Researcher: The target is a DUF806 family protein from Lactobacillus.

Target sequence: MISPPITEVYKLIAKQDYDWLDLLASGNKAPDATGKYTSILIQNADETPDGIRNNRSTLIRFRIEIQIFFKKGFSQNIYEKRQVIEDLLQDDGWILSDERPPVPDPKTQQTFMTIYFIKNYRRK

Starting minibinder: SLSAAEQEAIARVVARLIERGDSSFKRILKGLSEEDLIEVQRGVVARGSLKVNRKLQAFLAEEYGENEEVMDAFTDAQEEVVAQ

Co-folded model of the target and the binder:
Amino acid sequence: MISPPITEVYKLIAKQDYDWLDLLASGNKAPDATGKYTSILIQNADETPDGIRNNRSTLIRFRIEIQIFFKKGFSQNIYEKRQVIEDLLQDDGWILSDERPPVPDPKTQQTFMTIYFIKNYRRK
Amino acid sequence: SLSAAEQEAIARVVARLIERGDSSFKRILKGLSEEDLIEVQRGVVARGSLKVNRKLQAFLAEEYGENEEVMDAFTDAQEEVVAQ
Repeated sequence: MISPPITEVYKLIAKQDYDWLDLLASGNKAPDATGKYTSILIQNADETPDGIRNNRSTLIRFRIEIQIFFKKGFSQNIYEKRQVIEDLLQDDGWILSDERPPVPDPKTQQTFMTIYFIKNYRRK
Repeated sequence: SLSAAEQEAIARVVARLIERGDSSFKRILKGLSEEDLIEVQRGVVARGSLKVNRKLQAFLAEEYGENEEVMDAFTDAQEEVVAQ
């Protein structure tokens, strides 16, 4: 049985109770628009059928996007926080597939980082 | 189901227990109907403490993570507080 991967990642991150992380959301929920909070948004980026046997797919490869938005005036090392999230997901079997440099959000002027992970799940 | 006043009183107790690190809040929340839990969690989140809300979020994710109505209600309550 396949649980939605963004739900599993949401639970995984929420259980850590990180004192630097103010807000956590997954799916189509809007992120914080104020810039006052450090937040993580988890989204499904792609689903690709795989493991074709006898003209049937046996696997789904999920690609997820994690965006980390740092509150204005965040005083800790943002690369250390990215590493914490990367280590957490890699320990859970996710494969880091891309990481992008920090950039400002044009709406809030928060610095944010985007990282991508992939994982295969068995169908059924 | 509980009255609005009862839900608010439970929310205050739950927020206080979480602030103290007292895990008995978990038993209180597990004893609520889904409808009452949704209203009580809204009251806890509205009190505005990020630490309390982070710990409530961790509990809800663990115990109710597959319940979309409960988790959506938490996110909605959090968004309302952030918008203020």

Modeller: All structures and binding effects here are computational predictions, with no experimental measurements behind them.

Researcher: The first mutant is E34Q+E79I. Binder E34 has no lasting target contact, and E79, in helix 5, only grazes target K29 and A30. What happens?

Modeller: Predicted binding is greatly improved, and this becomes the running best. I79 packs against target K29 and P31, while Q34 makes no contact. A hydrophobic side chain plausibly suits the proline ring and lysine's carbon chain, though the two swaps are not separated.

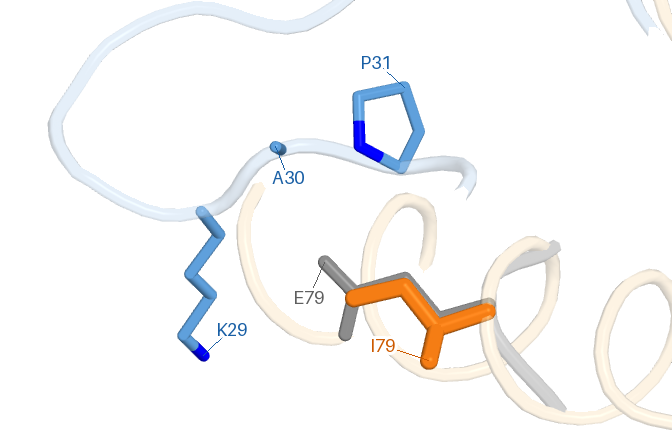
E79I beside target K29, A30 and P31, with the old side chain gray, the new one orange and target residues blue. Here and below, any dashes link polar atoms that lie close in one sampled model; some don't hold up in repeat predictions, and the text doesn't count them.

Researcher: What about Q57K+V82A? Binder Q57, in helix 4, packs against target Y10 and L24, hydrogen-bonding to Y10 and the L24 backbone. V82, in helix 5, rests on target L23, D32 and Y37.

Modeller: Predicted binding is much weaker, with no reliable bound arrangement. Lysine cannot accept hydrogen bonds as glutamine does, and alanine covers less surface than valine, so either could be responsible.

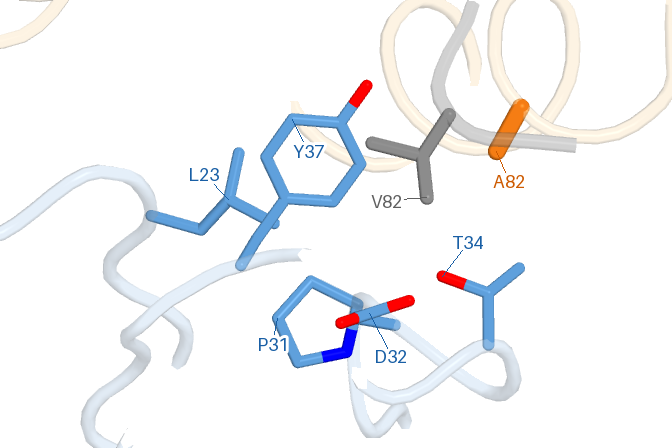
V82A, overlaid on the earlier pose, near target L23, D32 and Y37.

Researcher: And Q57E+A61V+E68A? Besides Q57, this changes binder A61, which lies against target Y10 and K11, and E68, which has no stable contact.

Modeller: Predicted binding is sharply reduced, and the placement is uncertain. Glutamate keeps glutamine's shape but loses its hydrogen-bond donor, while valine may crowd the space alanine fits.

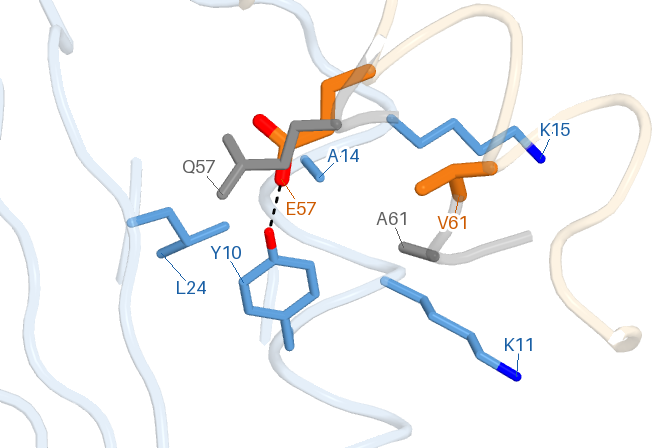
Q57E and A61V near target Y10, K11 and L24.

Researcher: Take K55M+Q57M+F74R. Binder K55 forms a salt bridge with target D17, Q57 bonds to target Y10 and L24, and F74 just brushes Y10.

Modeller: This gives far weaker predicted binding and no dependable pose. The methionines cannot replace the salt bridge or hydrogen bonds, and arginine might disturb the binder's own packing.

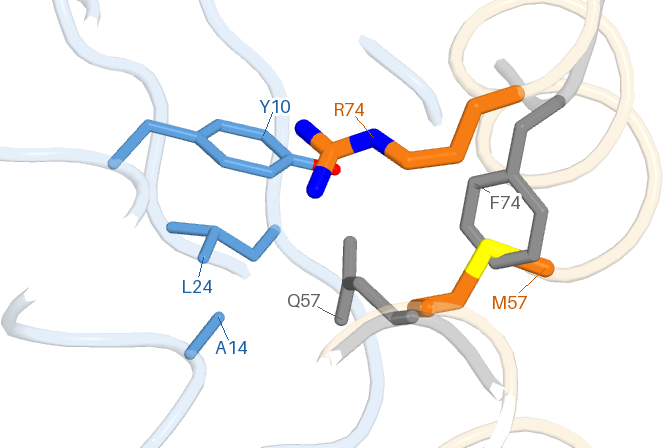
Q57M and F74R, overlaid on the earlier pose, near target Y10, A14 and L24.

Researcher: How does L50S+K55I+A61M fare? Binder L50, in helix 4, packs against target D22 and Y37, K55 pairs with target D17, and A61 meets target Y10 and K11.

Modeller: Predicted binding is heavily reduced, and the complex is unresolved. Lost hydrophobic contact at 50, lost charge at 55 and added bulk at 61 are all possible causes.

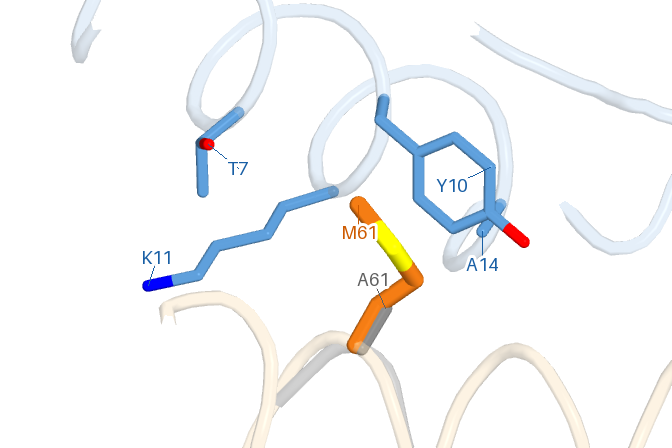
A61M, overlaid on the earlier pose, near target T7, Y10, K11 and A14.

Researcher: Consider R54Y+I79Y+V82K. Binder R54 forms a salt bridge with target D17 and a hydrogen bond to the Y18 backbone. I79 lies on target K29 and P31, and V82 on target L23, D32 and Y37.

Modeller: The mutant has much weaker predicted binding and no trustworthy placement. Tyrosine lacks arginine's charge, and lysine brings a charge to a partly hydrophobic patch, but no swap can be singled out.

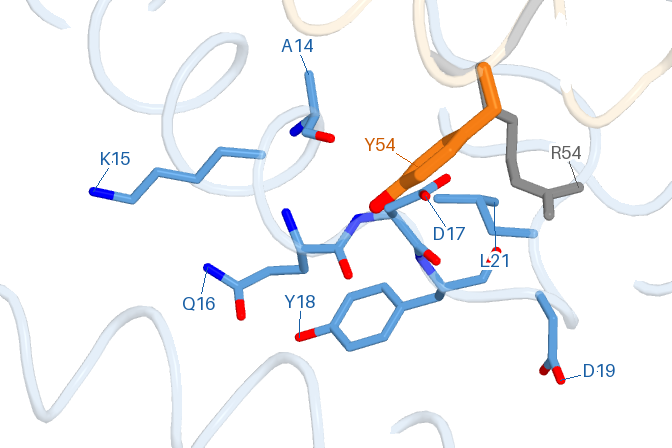
R54Y, overlaid on the earlier pose, near target D17, Y18 and L21.

Researcher: What does T75Y do? Binder T75, in helix 5, touches target K29.

Modeller: Predicted binding is essentially unchanged, so the swap is not kept. Y75 packs against target A25 and K29 and hydrogen-bonds to the A30 backbone. Binder D72 replaces D76 as the partner of K29, and binder K55 and Q57 gain some packing. However, Q57 loses its bond to target Y10, and I79 leaves target P31. Gains and losses may cancel.

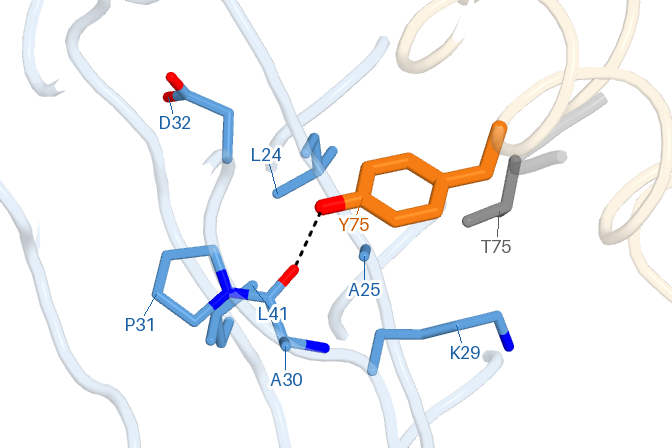
T75Y near target A25, K29 and A30.

Researcher: Next is I10T+A15L+I79E. Binder I10 and A15, in helix 1, have no persistent target contact, while I79 covers target K29 and P31.

Modeller: Predicted binding is greatly reduced. The restored glutamate packs only against P31, and the helix 1 residues still make no contact. Poorer packing at 79 would fit the first mutant, although I10T could also unsettle the fold.

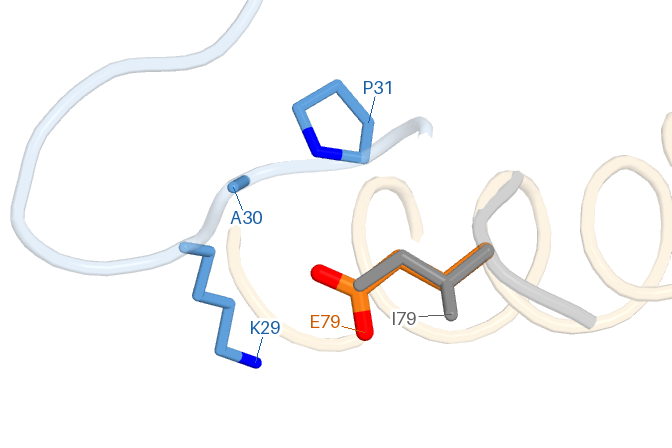
I79E near target K29, A30 and P31.

Researcher: And L50I, where the binder's leucine meets target D22 and Y37?

Modeller: Predicted binding is weaker. I50 keeps both partners, but binder I79 loses its packing on target P31. Isoleucine branches closer to the backbone and might shift how the binder sits in this design.

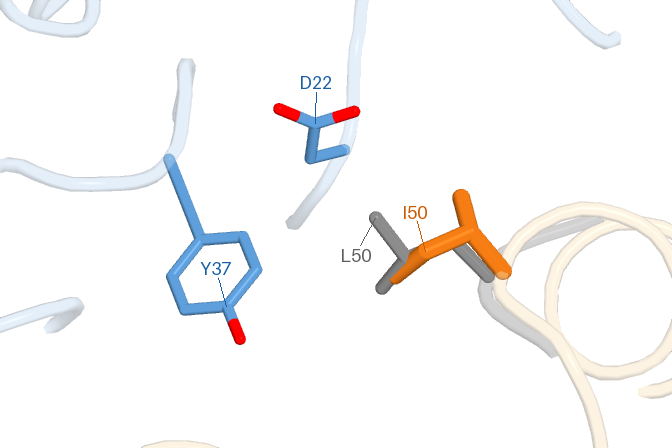
L50I beside target D22 and Y37.

Researcher: What about L50M+Q78N+V82S? Binder L50 touches target D22 and Y37, Q78 skims target D22, L23 and L24, and V82 sits on target L23, D32 and Y37.

Modeller: There is a large reduction in predicted binding, with no well-defined complex. Shortening both helix 5 residues may uncover L23, though methionine at 50 could contribute too.

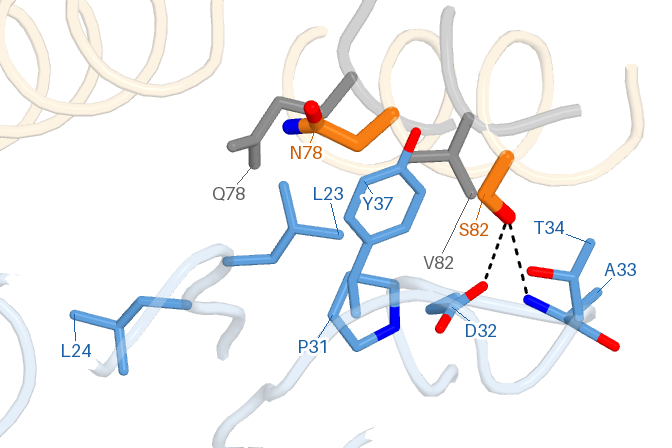
V82S and Q78N near target L23, L24, D32 and Y37.

Researcher: Take L50Y+E66I+D76H. Alongside L50 on target D22 and Y37, this changes two salt bridges: binder loop residue E66 with target K11, and binder D76 with target K29.

Modeller: Predicted binding comes out far weaker, and the binder finds no clear position. Both lysines lose an acidic partner, and tyrosine may be too large at 50.

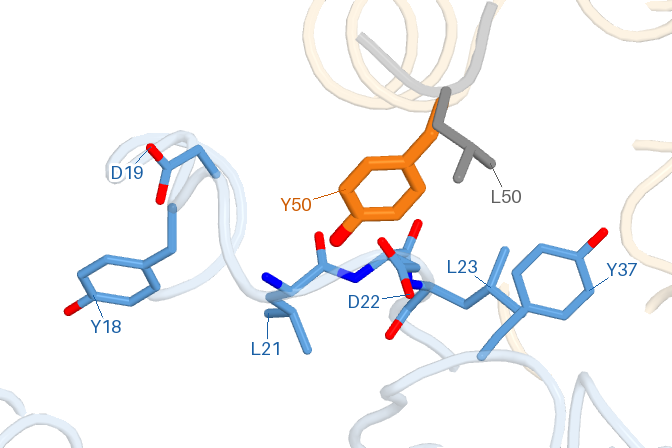
L50Y, overlaid on the earlier pose, near target D22, L23 and Y37.

Researcher: How about R54H+A61I+E68D? Binder R54 holds target D17 and the Y18 backbone, A61 lies against target Y10 and K11, and E68 has no regular partner.

Modeller: Predicted binding is strongly reduced, without a credible pose. Histidine is shorter than arginine and mostly neutral, so it may miss that loop, while isoleucine could push against the target helix.

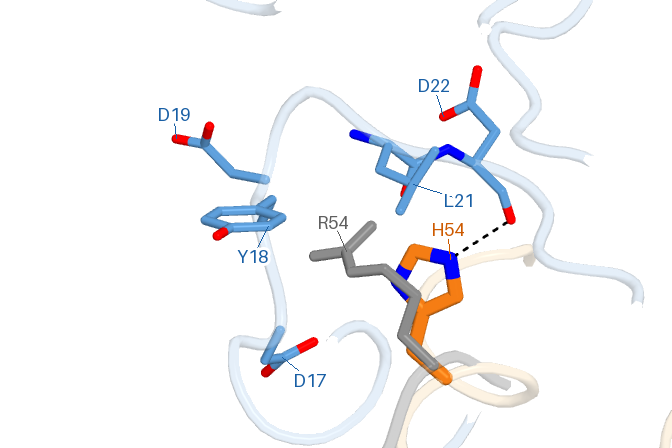
R54H near target D17, Y18 and L21.

Researcher: What does I79Q do to a binder residue that packs against target K29 and P31?

Modeller: It makes predicted binding weaker. Q79 hydrogen-bonds to the backbone of target K29 and A30 instead. In this design, those bonds apparently do not repay the lost hydrophobic packing.

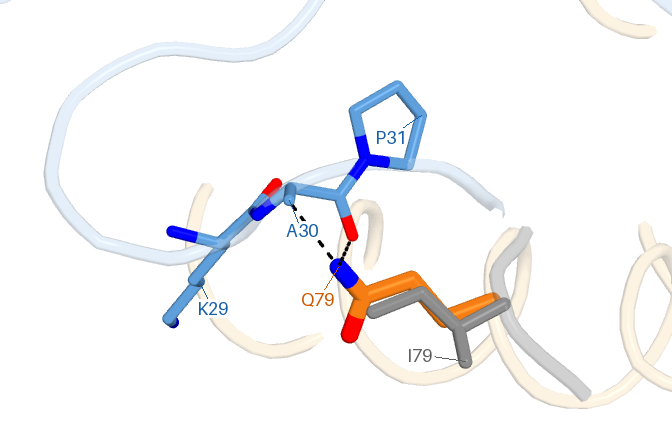
I79Q near target K29, A30 and P31.

Researcher: And N53A? Binder N53 is in helix 4, with no sustained target contact.

Modeller: Predicted binding is about the same, and the running best stays. A53 makes no contact either, which suggests this side chain contributes little.

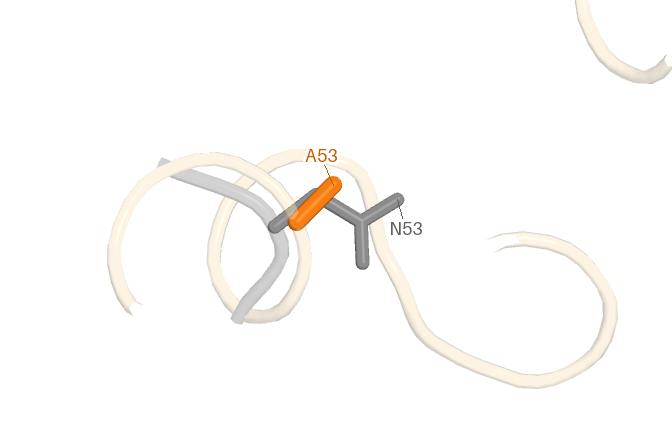
N53A, with no target residue close enough to be drawn.

Researcher: Consider A15L+T75Y+I79Q. Binder A15 has no target partner, T75 touches target K29, and I79 rests on target K29 and P31.

Modeller: Predicted binding is improved, making this the running best. Y75 again packs against target A25 and K29 and bonds to the A30 backbone, while L15 and Q79 have no lasting contact. Binder D72 takes over K29 from D76, and V82 leaves target D32. Binder R54 trades its salt bridge with target D17 for packing and a backbone bond at L21.

Neither T75Y nor I79Q helps alone. Perhaps tyrosine now holds this loop and makes isoleucine dispensable, but A15L may also matter.

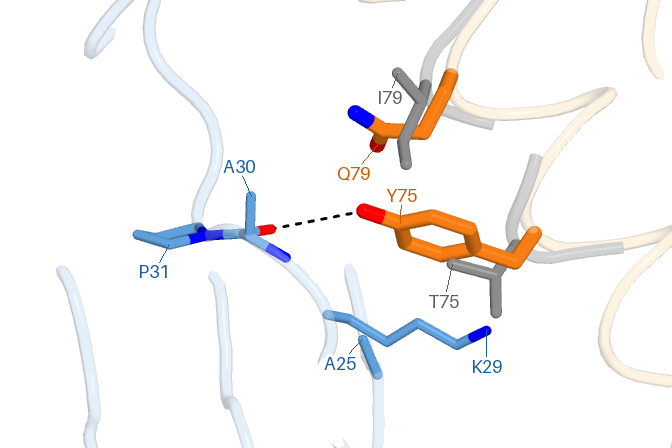
T75Y and I79Q near target A25, K29, A30 and P31.

Researcher: What about L50I on this running best? Binder L50 still packs against target D22 and Y37.

Modeller: Here predicted binding is stronger, and the swap is carried forward. I50 keeps the same partners. Binder R54 gains a bond to the target A14 backbone and E66 one to target S3, while K55 loses its salt bridge with target D17. The earlier L50I cost I79 its contact with P31, which this design no longer has to lose. That may explain the reversal.

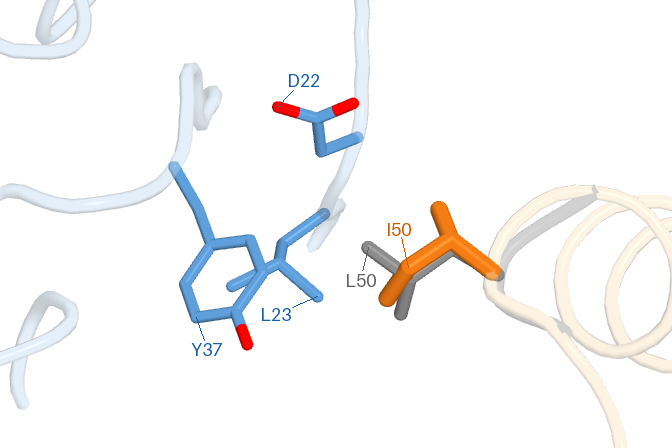
L50I near target D22, L23 and Y37.

Researcher: Take K26E+R27E. Both binder residues are in helix 2, without stable target contacts.

Modeller: Predicted binding is much reduced, though neither glutamate makes a contact. Binder R54 leaves target A14, Q16 and L21 and returns to D17 and Y18, while K55 packs against D17. Reversing two charges may alter the fold or overall electrostatics, but the contacts do not explain so large an effect.

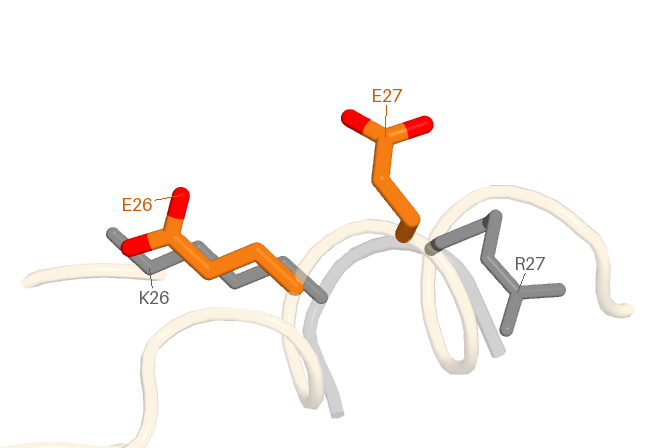
K26E and R27E, with no target residue close enough to be drawn.

Researcher: How does I50V+E66F+Q84D fare? Binder I50 meets target D22 and Y37. E66 packs against and hydrogen-bonds to target S3 and pairs with K11, and Q84 only brushes target K36.

Modeller: Far weaker binding is predicted, with no settled placement. Phenylalanine can make neither of glutamate's polar interactions and valine offers less packing, though their shares are unknown.

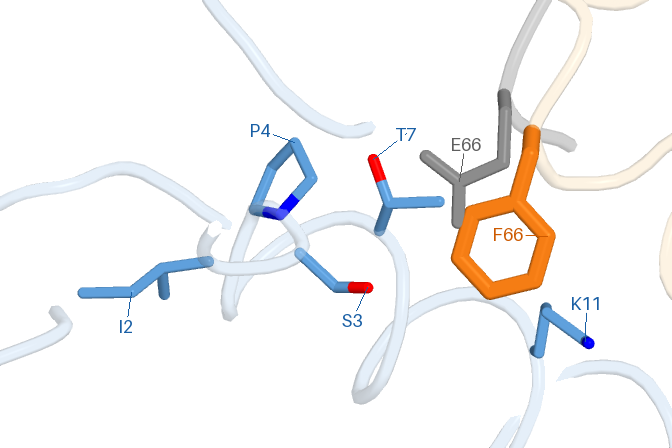
E66F near target S3, P4, T7 and K11.

Researcher: And Q57I+A61F? Binder Q57 packs against and bonds to target Y10 and L24, and A61 sits against target Y10 and K11.

Modeller: Predicted binding is severely reduced, and no convincing complex emerges. Isoleucine gives up both hydrogen bonds, and phenylalanine probably needs more room than position 61 offers.

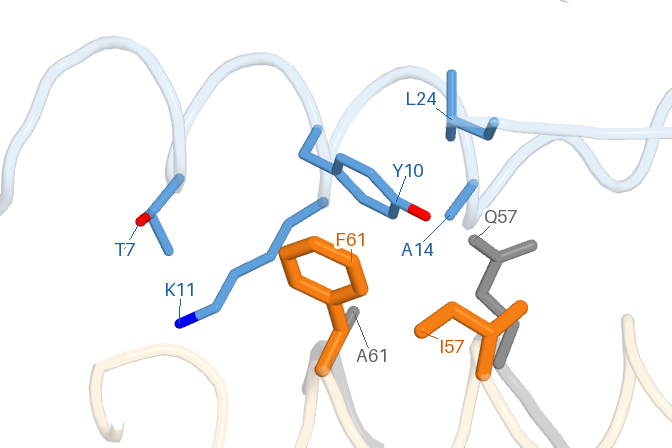
A61F and Q57I near target Y10, K11, A14 and L24.

Researcher: Which design is best overall?

Modeller: It is the one carrying A15L+E34Q+L50I+T75Y+E79Q relative to the start. Its predicted binding is much stronger, and its interface is modelled with confidence.

Final sequence: SLSAAEQEAIARVVLRLIERGDSSFKRILKGLSQEDLIEVQRGVVARGSIKVNRKLQAFLAEEYGENEEVMDAFYDAQQEVVAQ

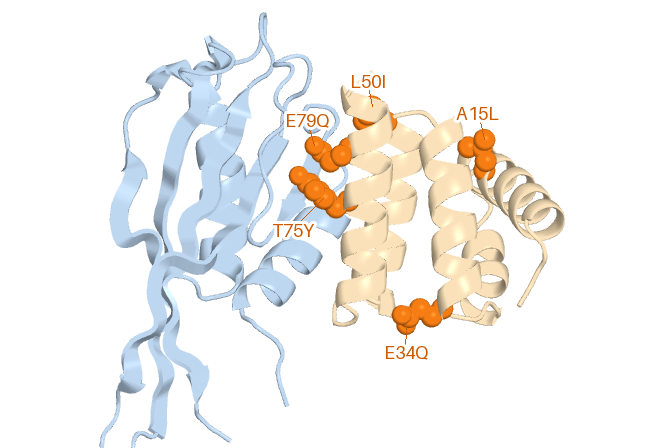
The whole final complex, with the target pale blue, the binder pale orange and side chains that differ from the start as orange spheres.

Researcher: What does this target want from a binder?

Modeller: The predictions favor an interface carried by binder helices 4 and 5. Around target Y10, they favor glutamine at 57, which also bonds to the L24 backbone, a small alanine at 61, and methionine at 71. Arginine at 54 reaches the backbone of target A14, Q16 and L21. Acidic residues at 66 and 72 pair with target K11 and K29.

Medium-sized aliphatic residues suit position 50, against target D22 and Y37, and position 82, against target L23 and Y37, with binder Q78 also covering L23. The target loop around K29 takes either isoleucine at 79 or, together with L15 and Q79, tyrosine at 75. The choice between leucine and isoleucine at 50 likewise depends on the rest of the design.

The predictions argue against replacing R54, Q57 or E66, enlarging A61, putting a tiny or polar residue at 82, or making both 26 and 27 acidic. Those warnings all come from combined swaps, so each is tentative for any single position.